The target is nucleoid-associated protein CFH44_00149 from Pseudomonadota.

Target sequence: MVGMGDMMGMMKKAKQMQKDMEKMQKDLEKVEMSSTIADMVTVTVSGKGDMKALKIEDSAMADKETLEDMILAAFNDAKDKANAHTEAEMKKITGGINIPGF

Starting antibody Fv, with heavy and light chains each numbered sequentially: VH: EVQLQESGAELMKPGASVKISCKATGYKSKNKEFEWIKQRPGHSLEWIGEIDTNDGYTYYNEKVKGKVTFTADASSNTAYMQLSSLTSEDSAVYYCAREYKNSVYWGQGTTLTVSS VL: DIELTQSPATLSVTPGDSVSLSCRASQSVRHLFHWYQQKSHESPRLLIKYAKFLVSGIPSRFSGSGSGTDFTLSINSVETEDFGVYFCQQKFPKPSTFGGGTKLDIK

Backbone model:
């Protein structure tokens, strides 16, 4: 059994990391990432990946199937930006240790 | 009127680093993405990645991981690509490109020669 | 990564002939697909965007068709200015990729 002082030190570090992660999660709800495809379709997602906005230029309305494809691409690209942002923020908290599922 | 102007040709030694620039003029788009493309002699085009100067987001092709770094200066509408630890495999023409008003515009290309 | 396979690699024709150039994707790229022309010592020039839309300023003898995995660039009545290399590109998913090119030569 580790000493009581060692255990308290480890628990203090773990509690601080949990607190930092909770703050990050709350801050992610307020972060927005946008992607624009072909200068015609813009999608904005939150840091959690929820779609917040979709803007379509008139020029994108000429072909329904191409517009659908551009919307899909813009959304997936914006989500990739949000995931990259979350990964970077997690790295600051964990010192570079990747925690799956988080 | 719409133009991408790249920096001039470079002759470099193995192991050095080089920074190529691409200045955009005549653009009034909210889309501020610059793409970079490599073409070795006798080879096809290879997409290197992109930088979005609005938020600084970069995406790199996995094949260039650790070789390439993108930066930008939004005030001058200029993108930069730095290549490090040059080898003969880096000898190529490097293009920048941007989508604008339903077209794609290309720079004139920057020839990089890495000689041993 | 999505592989684009262009065929033929080289096509020799006489001005006035009509030709078709093929590009096949290893996975569906839907309509996010472009055709370029590249002449010697020049940057690529966009000809066809989103598989089928002719870019402003490109001659109407050029057309594009296909979706998903099989794409065709057609040139009706080739002119001498049309000789060069033609590349296909898929835009999404990332990374974007290009085909190996088709060289259109004068016979």
């Amino acid at each position: 059994m580790v000493g009581m002082g060692d255990m308290m030190g480890m628990m203090k570090k773990a509690k601080q990391m949990q607190k930092d992660m909770e703050k990050m999660q709350k801050d992610l709800e307020k972060v927005e990432m946008s992607s624009t495809i072909a200068d015609m379709v813009t999608v904005t997602v939150s840091g959690k990946g929820d779609m917040k906005a979709l803007k379509i230029e008139d020029s994108a309305m000429a072909d329904k199937e191409t517009l659908e494809d551009m919307i899909l691409a813009a959304f997936n690209d914006a989500k990739d930006k949000a995931n990259a942002h979350t990964e970077a923020e997690m790295k600051k908290i964990t010192g570079g240790i990747n925690i799956p599922g988080f | 009127e719409v133009q991408l102007q790249e920096s001039g040709a470079e002759l470099m030694k193995p192991g050095a680093s080089v920074k190529i620039s691409c200045k955009a003029t005549g653009y009034k788009s909210k889309n501020k993405e610059f793409e970079w493309i490599k073409q070795r002699p006798g080879h096809s085009l290879e997409w290197i990645g992109e930088i979005d100067t609005n938020d600084g987001y970069t995406y790199y092709n996995e094949k260039v991981k650790g070789k390439v770094t993108f930066t930008a200066d939004a005030s001058s509408n200029t993108a930069y690509m730095q290549l490090s630890s040059l080898t003969s495999e880096d000898s190529a023409v490097y293009y920048c490109a941007r989508e604008y008003k339903n077209s794609v515009y290309w720079g004139q290309g920057t020839t990089l020669t890495v000689s041993s | 990564d999505i592989e684009l396979t262009q065929s033929p690699a080289t096509l020799s024709v006489t001005p006035g002939d009509s030709v078709s150039l093929s590009c096949r994707a290893s996975q569906s790229v839907r309509h996010l697909f472009h055709w370029y022309q590249q002449k010697s010592h020049e940057s690529p020039r966009l000809l066809i965007k989103y598989a089928k839309f002719l870019v402003s300023g490109i001659p109407s003898r050029f057309s594009g068709s296909g979706s998903g995995t099989d794409f065709t660039l057609s040139i009706n009545s080739v002119e001498t200015e049309d000789f060069g290399v033609y590349f296909c590109q898929q835009k999404f998913p990332k990374p974007s990729t290009f085909g190996g090119g088709t060289k259109l030569d004068i016979k």

Nothing here was measured; every structure and every effect on binding is a prediction.

The first mutant changes heavy tyrosine 57 to arginine, in CDR-H2, and is a far poorer predicted binder than the starting design. Heavy Tyr57 lies against Lys81 and Ala84 on a target helix. The mutant cannot be placed reliably, but arginine plausibly sacrifices that packing while bringing a positive charge next to the target lysine.

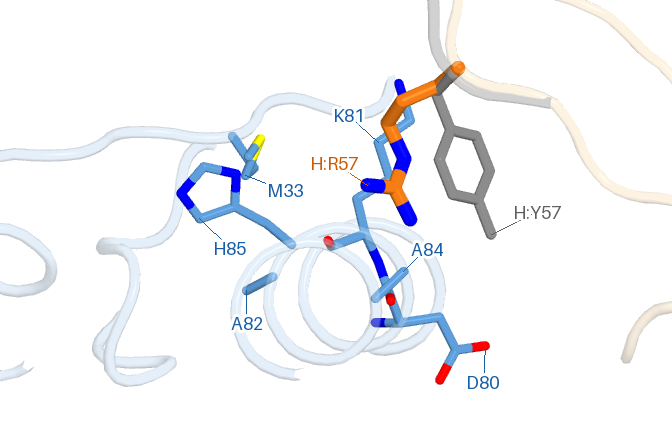
Heavy tyrosine 57 (gray) to arginine (orange), overlaid on the earlier pose, with target residues including Lys81 and Ala84 in blue. Dashes in these pictures mark polar contacts in a single prediction; the text follows the consensus of the predictions, so the two can differ.

Changing heavy glutamate 33 to aspartate and light arginine 30 to lysine gives a predicted binder about equal to the start. Heavy Glu33, in CDR-H1, sits near the similarly negative target Asp77, whereas the shorter aspartate only grazes target Lys81. In CDR-L1, light Lys30 still touches target Asp69 but lacks arginine's salt bridge to it and its packing on target Leu72. Contacts with target Asp39, Met40 and Glu65 are also lost. Reduced repulsion may offset these losses, and neither change is kept.

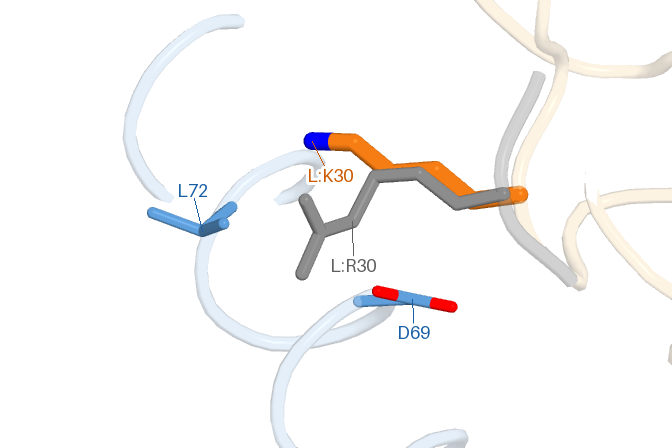
Light arginine 30 to lysine, beside target Asp69 and Leu72.

A poorer predicted binder than the start results from changing light leucine 32 to phenylalanine. This CDR-L1 leucine rests against target Asp69, on a helix. A rigid ring may be too bulky there, though the mutant's placement is too uncertain to show it.

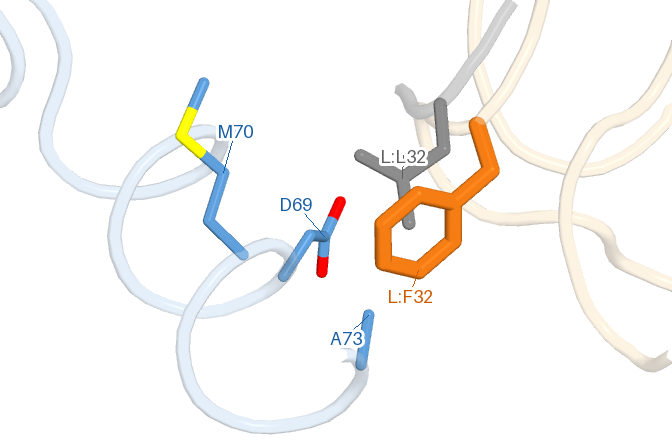
Light leucine 32 to phenylalanine, with target Asp69, Met70 and Ala73.

The next mutant combines heavy tyrosine 57 to aspartate with light arginine 30 to tyrosine, and is a much poorer predicted binder than the start. No dependable pose emerges, but the changes remove both the ring that meets target Lys81 and Ala84 and the charge that pairs with target Asp69. Aspartate might seem a good partner for the target lysine, yet any such attraction appears insufficient.

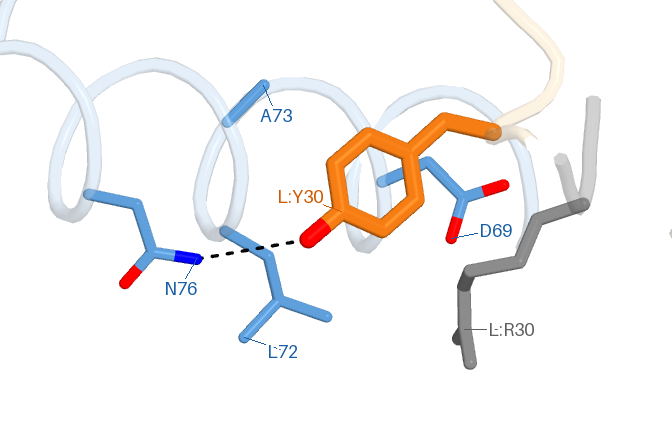
Light arginine 30 to tyrosine, with target Asp69, Leu72, Ala73 and Asn76.

On its own, light arginine 30 to tyrosine makes the starting design a poorer predicted binder. Tyrosine still leans on target Asp69 but cannot form a salt bridge, and it no longer contacts target Leu72. Neighbouring light His31 also loses its hydrogen bond to target Glu65. The setback is smaller than in the previous mutant, suggesting that heavy Asp57 does harm of its own there.

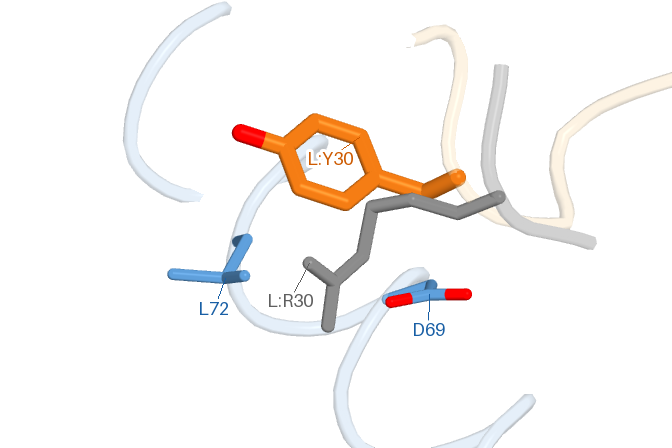
Light arginine 30 to tyrosine, next to target Asp69 and Leu72.

With heavy glutamate 99 changed to lysine and light arginine 30 to glutamate, the antibody is a far poorer predicted binder than the start. Heavy Glu99, in CDR-H3, originally hydrogen-bonds to the backbone of target Ala38, and lysine cannot stand in as an acceptor. Light Glu30 probably repels target Asp69. With both charges reversed and no trustworthy pose, the blame cannot be divided.

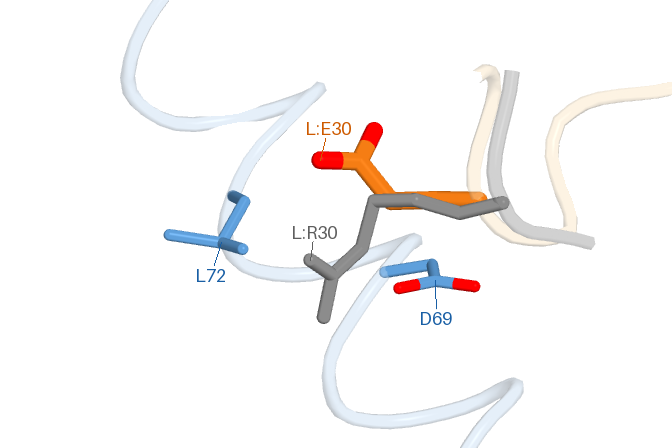
Light arginine 30 to glutamate, near target Asp69 and Leu72.

Pairing light arginine 30 to tyrosine with light lysine 94 to tryptophan yields a much poorer predicted binder than the start. Light Lys94, in CDR-L3, forms a salt bridge with target Asp77, so this mutant removes positive partners of both target Asp69 and Asp77. Its pose is uncertain, but the drop exceeds that for light Tyr30 alone, which suggests that the lysine matters or that tryptophan fits badly.

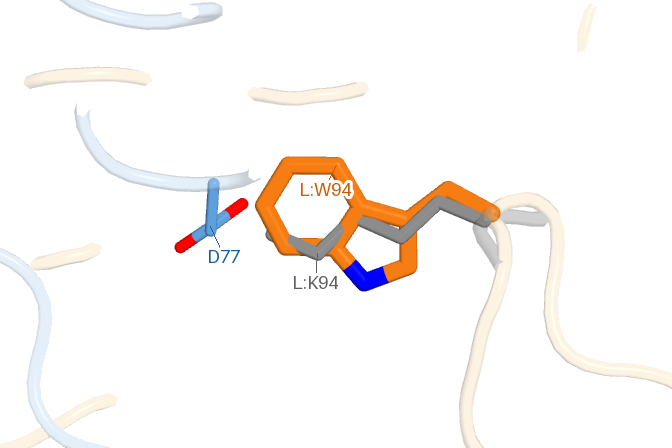
Light lysine 94 to tryptophan, overlaid on the earlier pose, with target Asp77.

Changing heavy tyrosine 100 to glycine, in CDR-H3, gives a better predicted binder, which replaces the start as the best design so far. The tyrosine only brushes target Asp39, and glycine makes similarly faint contact with target loop residues Ala38 and Asp39. Heavy Glu99 loses its hydrogen bond to target Ala38, and heavy Asn102 leaves target Met40, so the contacts do not explain the gain. Perhaps glycine's small size and flexibility let CDR-H3 settle more comfortably.

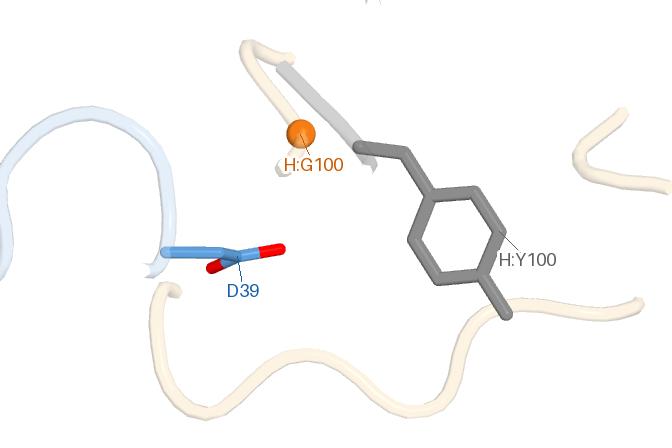
Heavy tyrosine 100 to glycine, beside target Asp39.

On that background, light histidine 31 to arginine and light leucine 32 to methionine together produce a better predicted binder. Light Arg31 preserves histidine's packing on target Glu65 and the backbone hydrogen bond with target Asp69, while the side-chain hydrogen bond to that aspartate becomes a salt bridge. Light Met32 rests on target Asp69 as leucine does. Light Arg30 also picks up contact with target Leu72, and heavy Glu50 is no longer close to the like charge of target Asp77. A full positive charge plausibly suits this acidic helix, but neither change is tested alone. Both join heavy Gly100 in the best design so far.

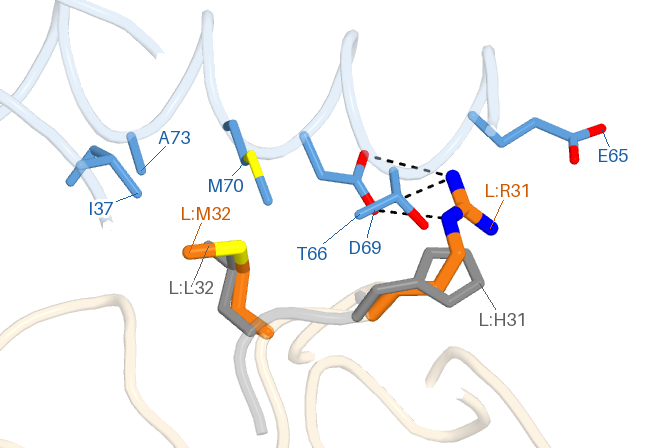
Light histidine 31 to arginine and leucine 32 to methionine, with target residues including Glu65 and Asp69.

Heavy aspartate 55 to threonine, made with light phenylalanine 53 to histidine, leaves a predicted binder on a par with the best design so far. In CDR-H2, threonine trades a salt bridge with target Lys81 for packing on target Met33, while heavy Glu33 pairs with that lysine instead. In CDR-L2, histidine adds a hydrogen bond to target Asp63 but loses contact with target Thr66. These and other shifts seem to cancel, and the changes are dropped.

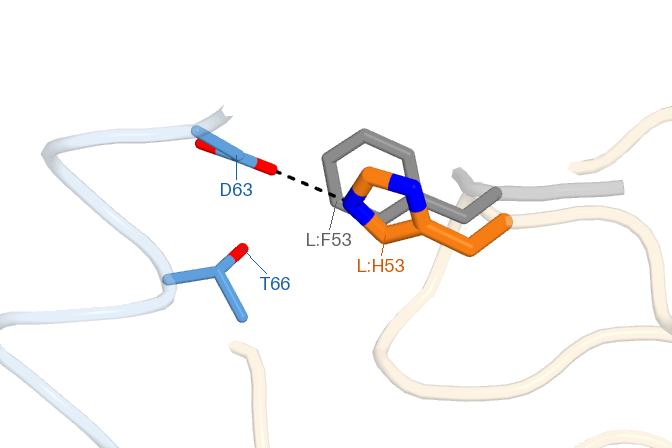
Light phenylalanine 53 to histidine, with target Asp63 and Thr66.

The mutant carrying light arginine 31 to tyrosine and light lysine 94 to glutamine is a far poorer predicted binder than the best design so far. Tyrosine gains a hydrogen bond to target Glu65 but gives up the salt bridge to target Asp69. Glutamine scarcely reaches target Asp77, the lysine's partner. Neutral polar groups appear to be weak substitutes for positive charge here, although the separate effects are unknown.

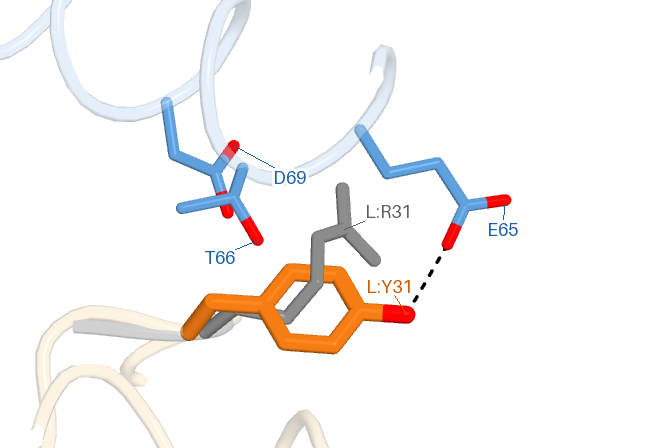
Light arginine 31 to tyrosine, with target Glu65, Thr66 and Asp69.

Changing heavy asparagine 102 to isoleucine makes neither a better nor a poorer predicted binder. Neither side chain holds a lasting target contact from this CDR-H3 position. Nearby, heavy Lys101 gains packing on target Asp39 and a salt bridge with target Glu57, while light Tyr50 parts from target Ala38. An extra salt bridge is thus no guarantee of progress, and the asparagine stays.

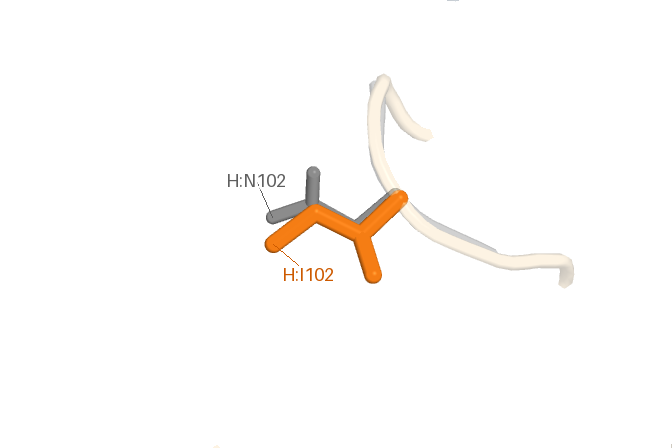
Heavy asparagine 102 to isoleucine, with no target residue near enough to draw.

When heavy tyrosine 57 changes to glutamine and light lysine 94 to arginine, the result is a much poorer predicted binder than the best design so far. Arginine maintains the salt bridge to target Asp77, but glutamine only skims target Lys81, where the ring had packed. The heavy chain also loses contacts with target Asp39, Met40 and Glu57. Loss of the tyrosine is the likelier cause, in line with its other replacements, though the arginine may contribute.

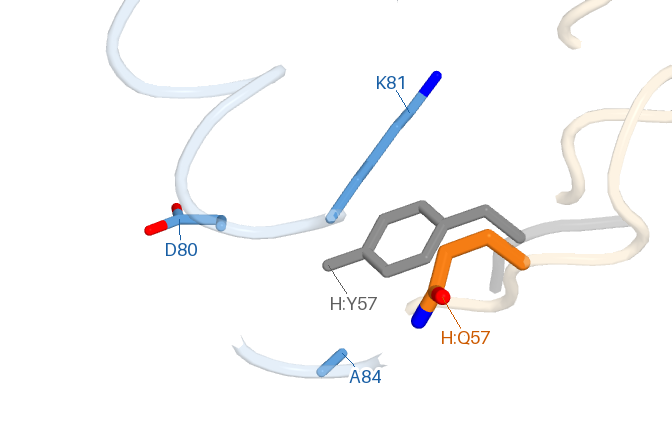
Heavy tyrosine 57 to glutamine, with target Asp80, Lys81 and Ala84.

Light leucine 54 to arginine, in CDR-L2, and light proline 93 to serine, in CDR-L3, give a comparable predicted binder and are not kept. Neither position engages the target consistently, before or after. Light Phe92 loses its packing on target Ala73 and Asn76, while light Met32 gains contact with that alanine, perhaps in compensation.

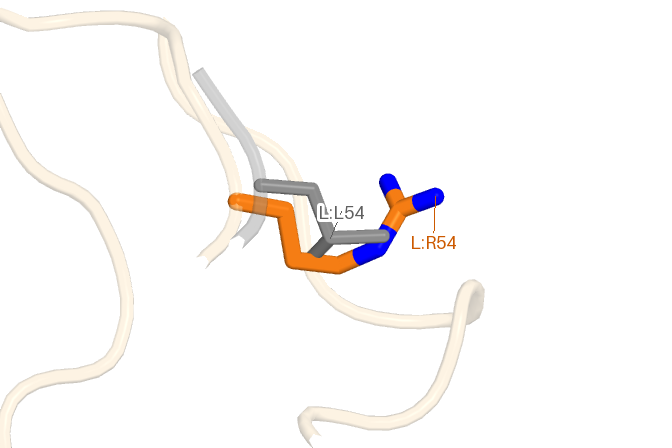
Light leucine 54 to arginine, with no target residue close enough to show.

Changing heavy glycine 100 to asparagine and light tyrosine 50 to isoleucine creates a far poorer predicted binder than the best design so far. Asparagine, like glycine, hardly meets target Ala38 and Asp39. The clearer difference is in CDR-L2, where light Tyr50 spans target Ala38, Thr66 and Met70, while isoleucine only grazes the threonine. Losing that broad ring probably hurts, but losing glycine's flexibility could too.

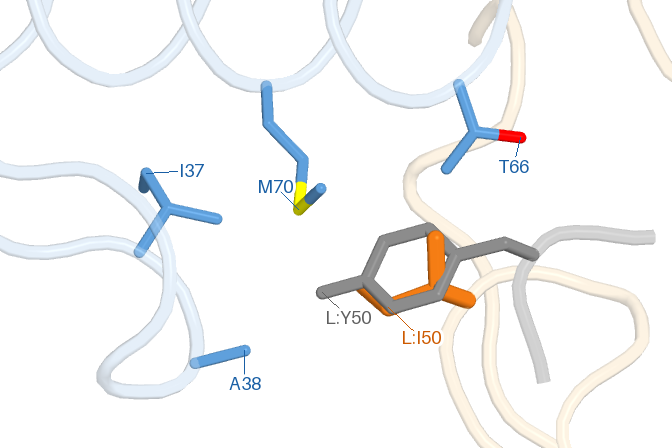
Light tyrosine 50 to isoleucine, with target Ile37, Ala38, Thr66 and Met70.

The best design overall carries heavy tyrosine 100 to glycine, light histidine 31 to arginine and light leucine 32 to methionine. It is a far better predicted binder than the start, and its interface is modelled with moderate confidence.

Final sequence: VH: EVQLQESGAELMKPGASVKISCKATGYKSKNKEFEWIKQRPGHSLEWIGEIDTNDGYTYYNEKVKGKVTFTADASSNTAYMQLSSLTSEDSAVYYCAREGKNSVYWGQGTTLTVSS VL: DIELTQSPATLSVTPGDSVSLSCRASQSVRRMFHWYQQKSHESPRLLIKYAKFLVSGIPSRFSGSGSGTDFTLSINSVETEDFGVYFCQQKFPKPSTFGGGTKLDIK

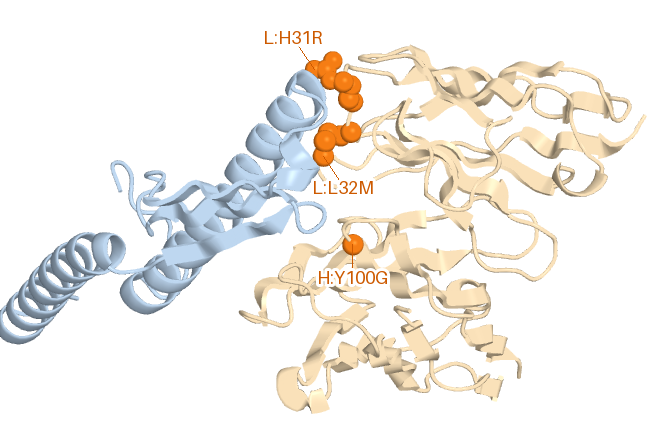
The final complex, with the target pale blue, the antibody pale orange and side chains that differ from the start as orange spheres.

Against this target, the predictions favor positive light-chain side chains facing the acidic surface: light Arg30 and Arg31 at target Asp69, and light Lys94 at target Asp77. Light Lys52 likewise pairs with target Asp63, though it is never varied. Target Lys81 takes the opposite charge, from heavy Asp52 and Asp55, although the latter appears replaceable.

The predictions also favor aromatic packing, with heavy Tyr57 on target Lys81 and light Tyr50 across target Ala38, Thr66 and Met70. Glycine is preferred at heavy position 100, and a flexible, non-aromatic hydrophobic side chain at light position 32. The changes to avoid, several of them tested only in pairs, are neutralizing or reversing the charges at light positions 30, 31 and 94, replacing heavy Tyr57 or light Tyr50, and putting phenylalanine at light position 32.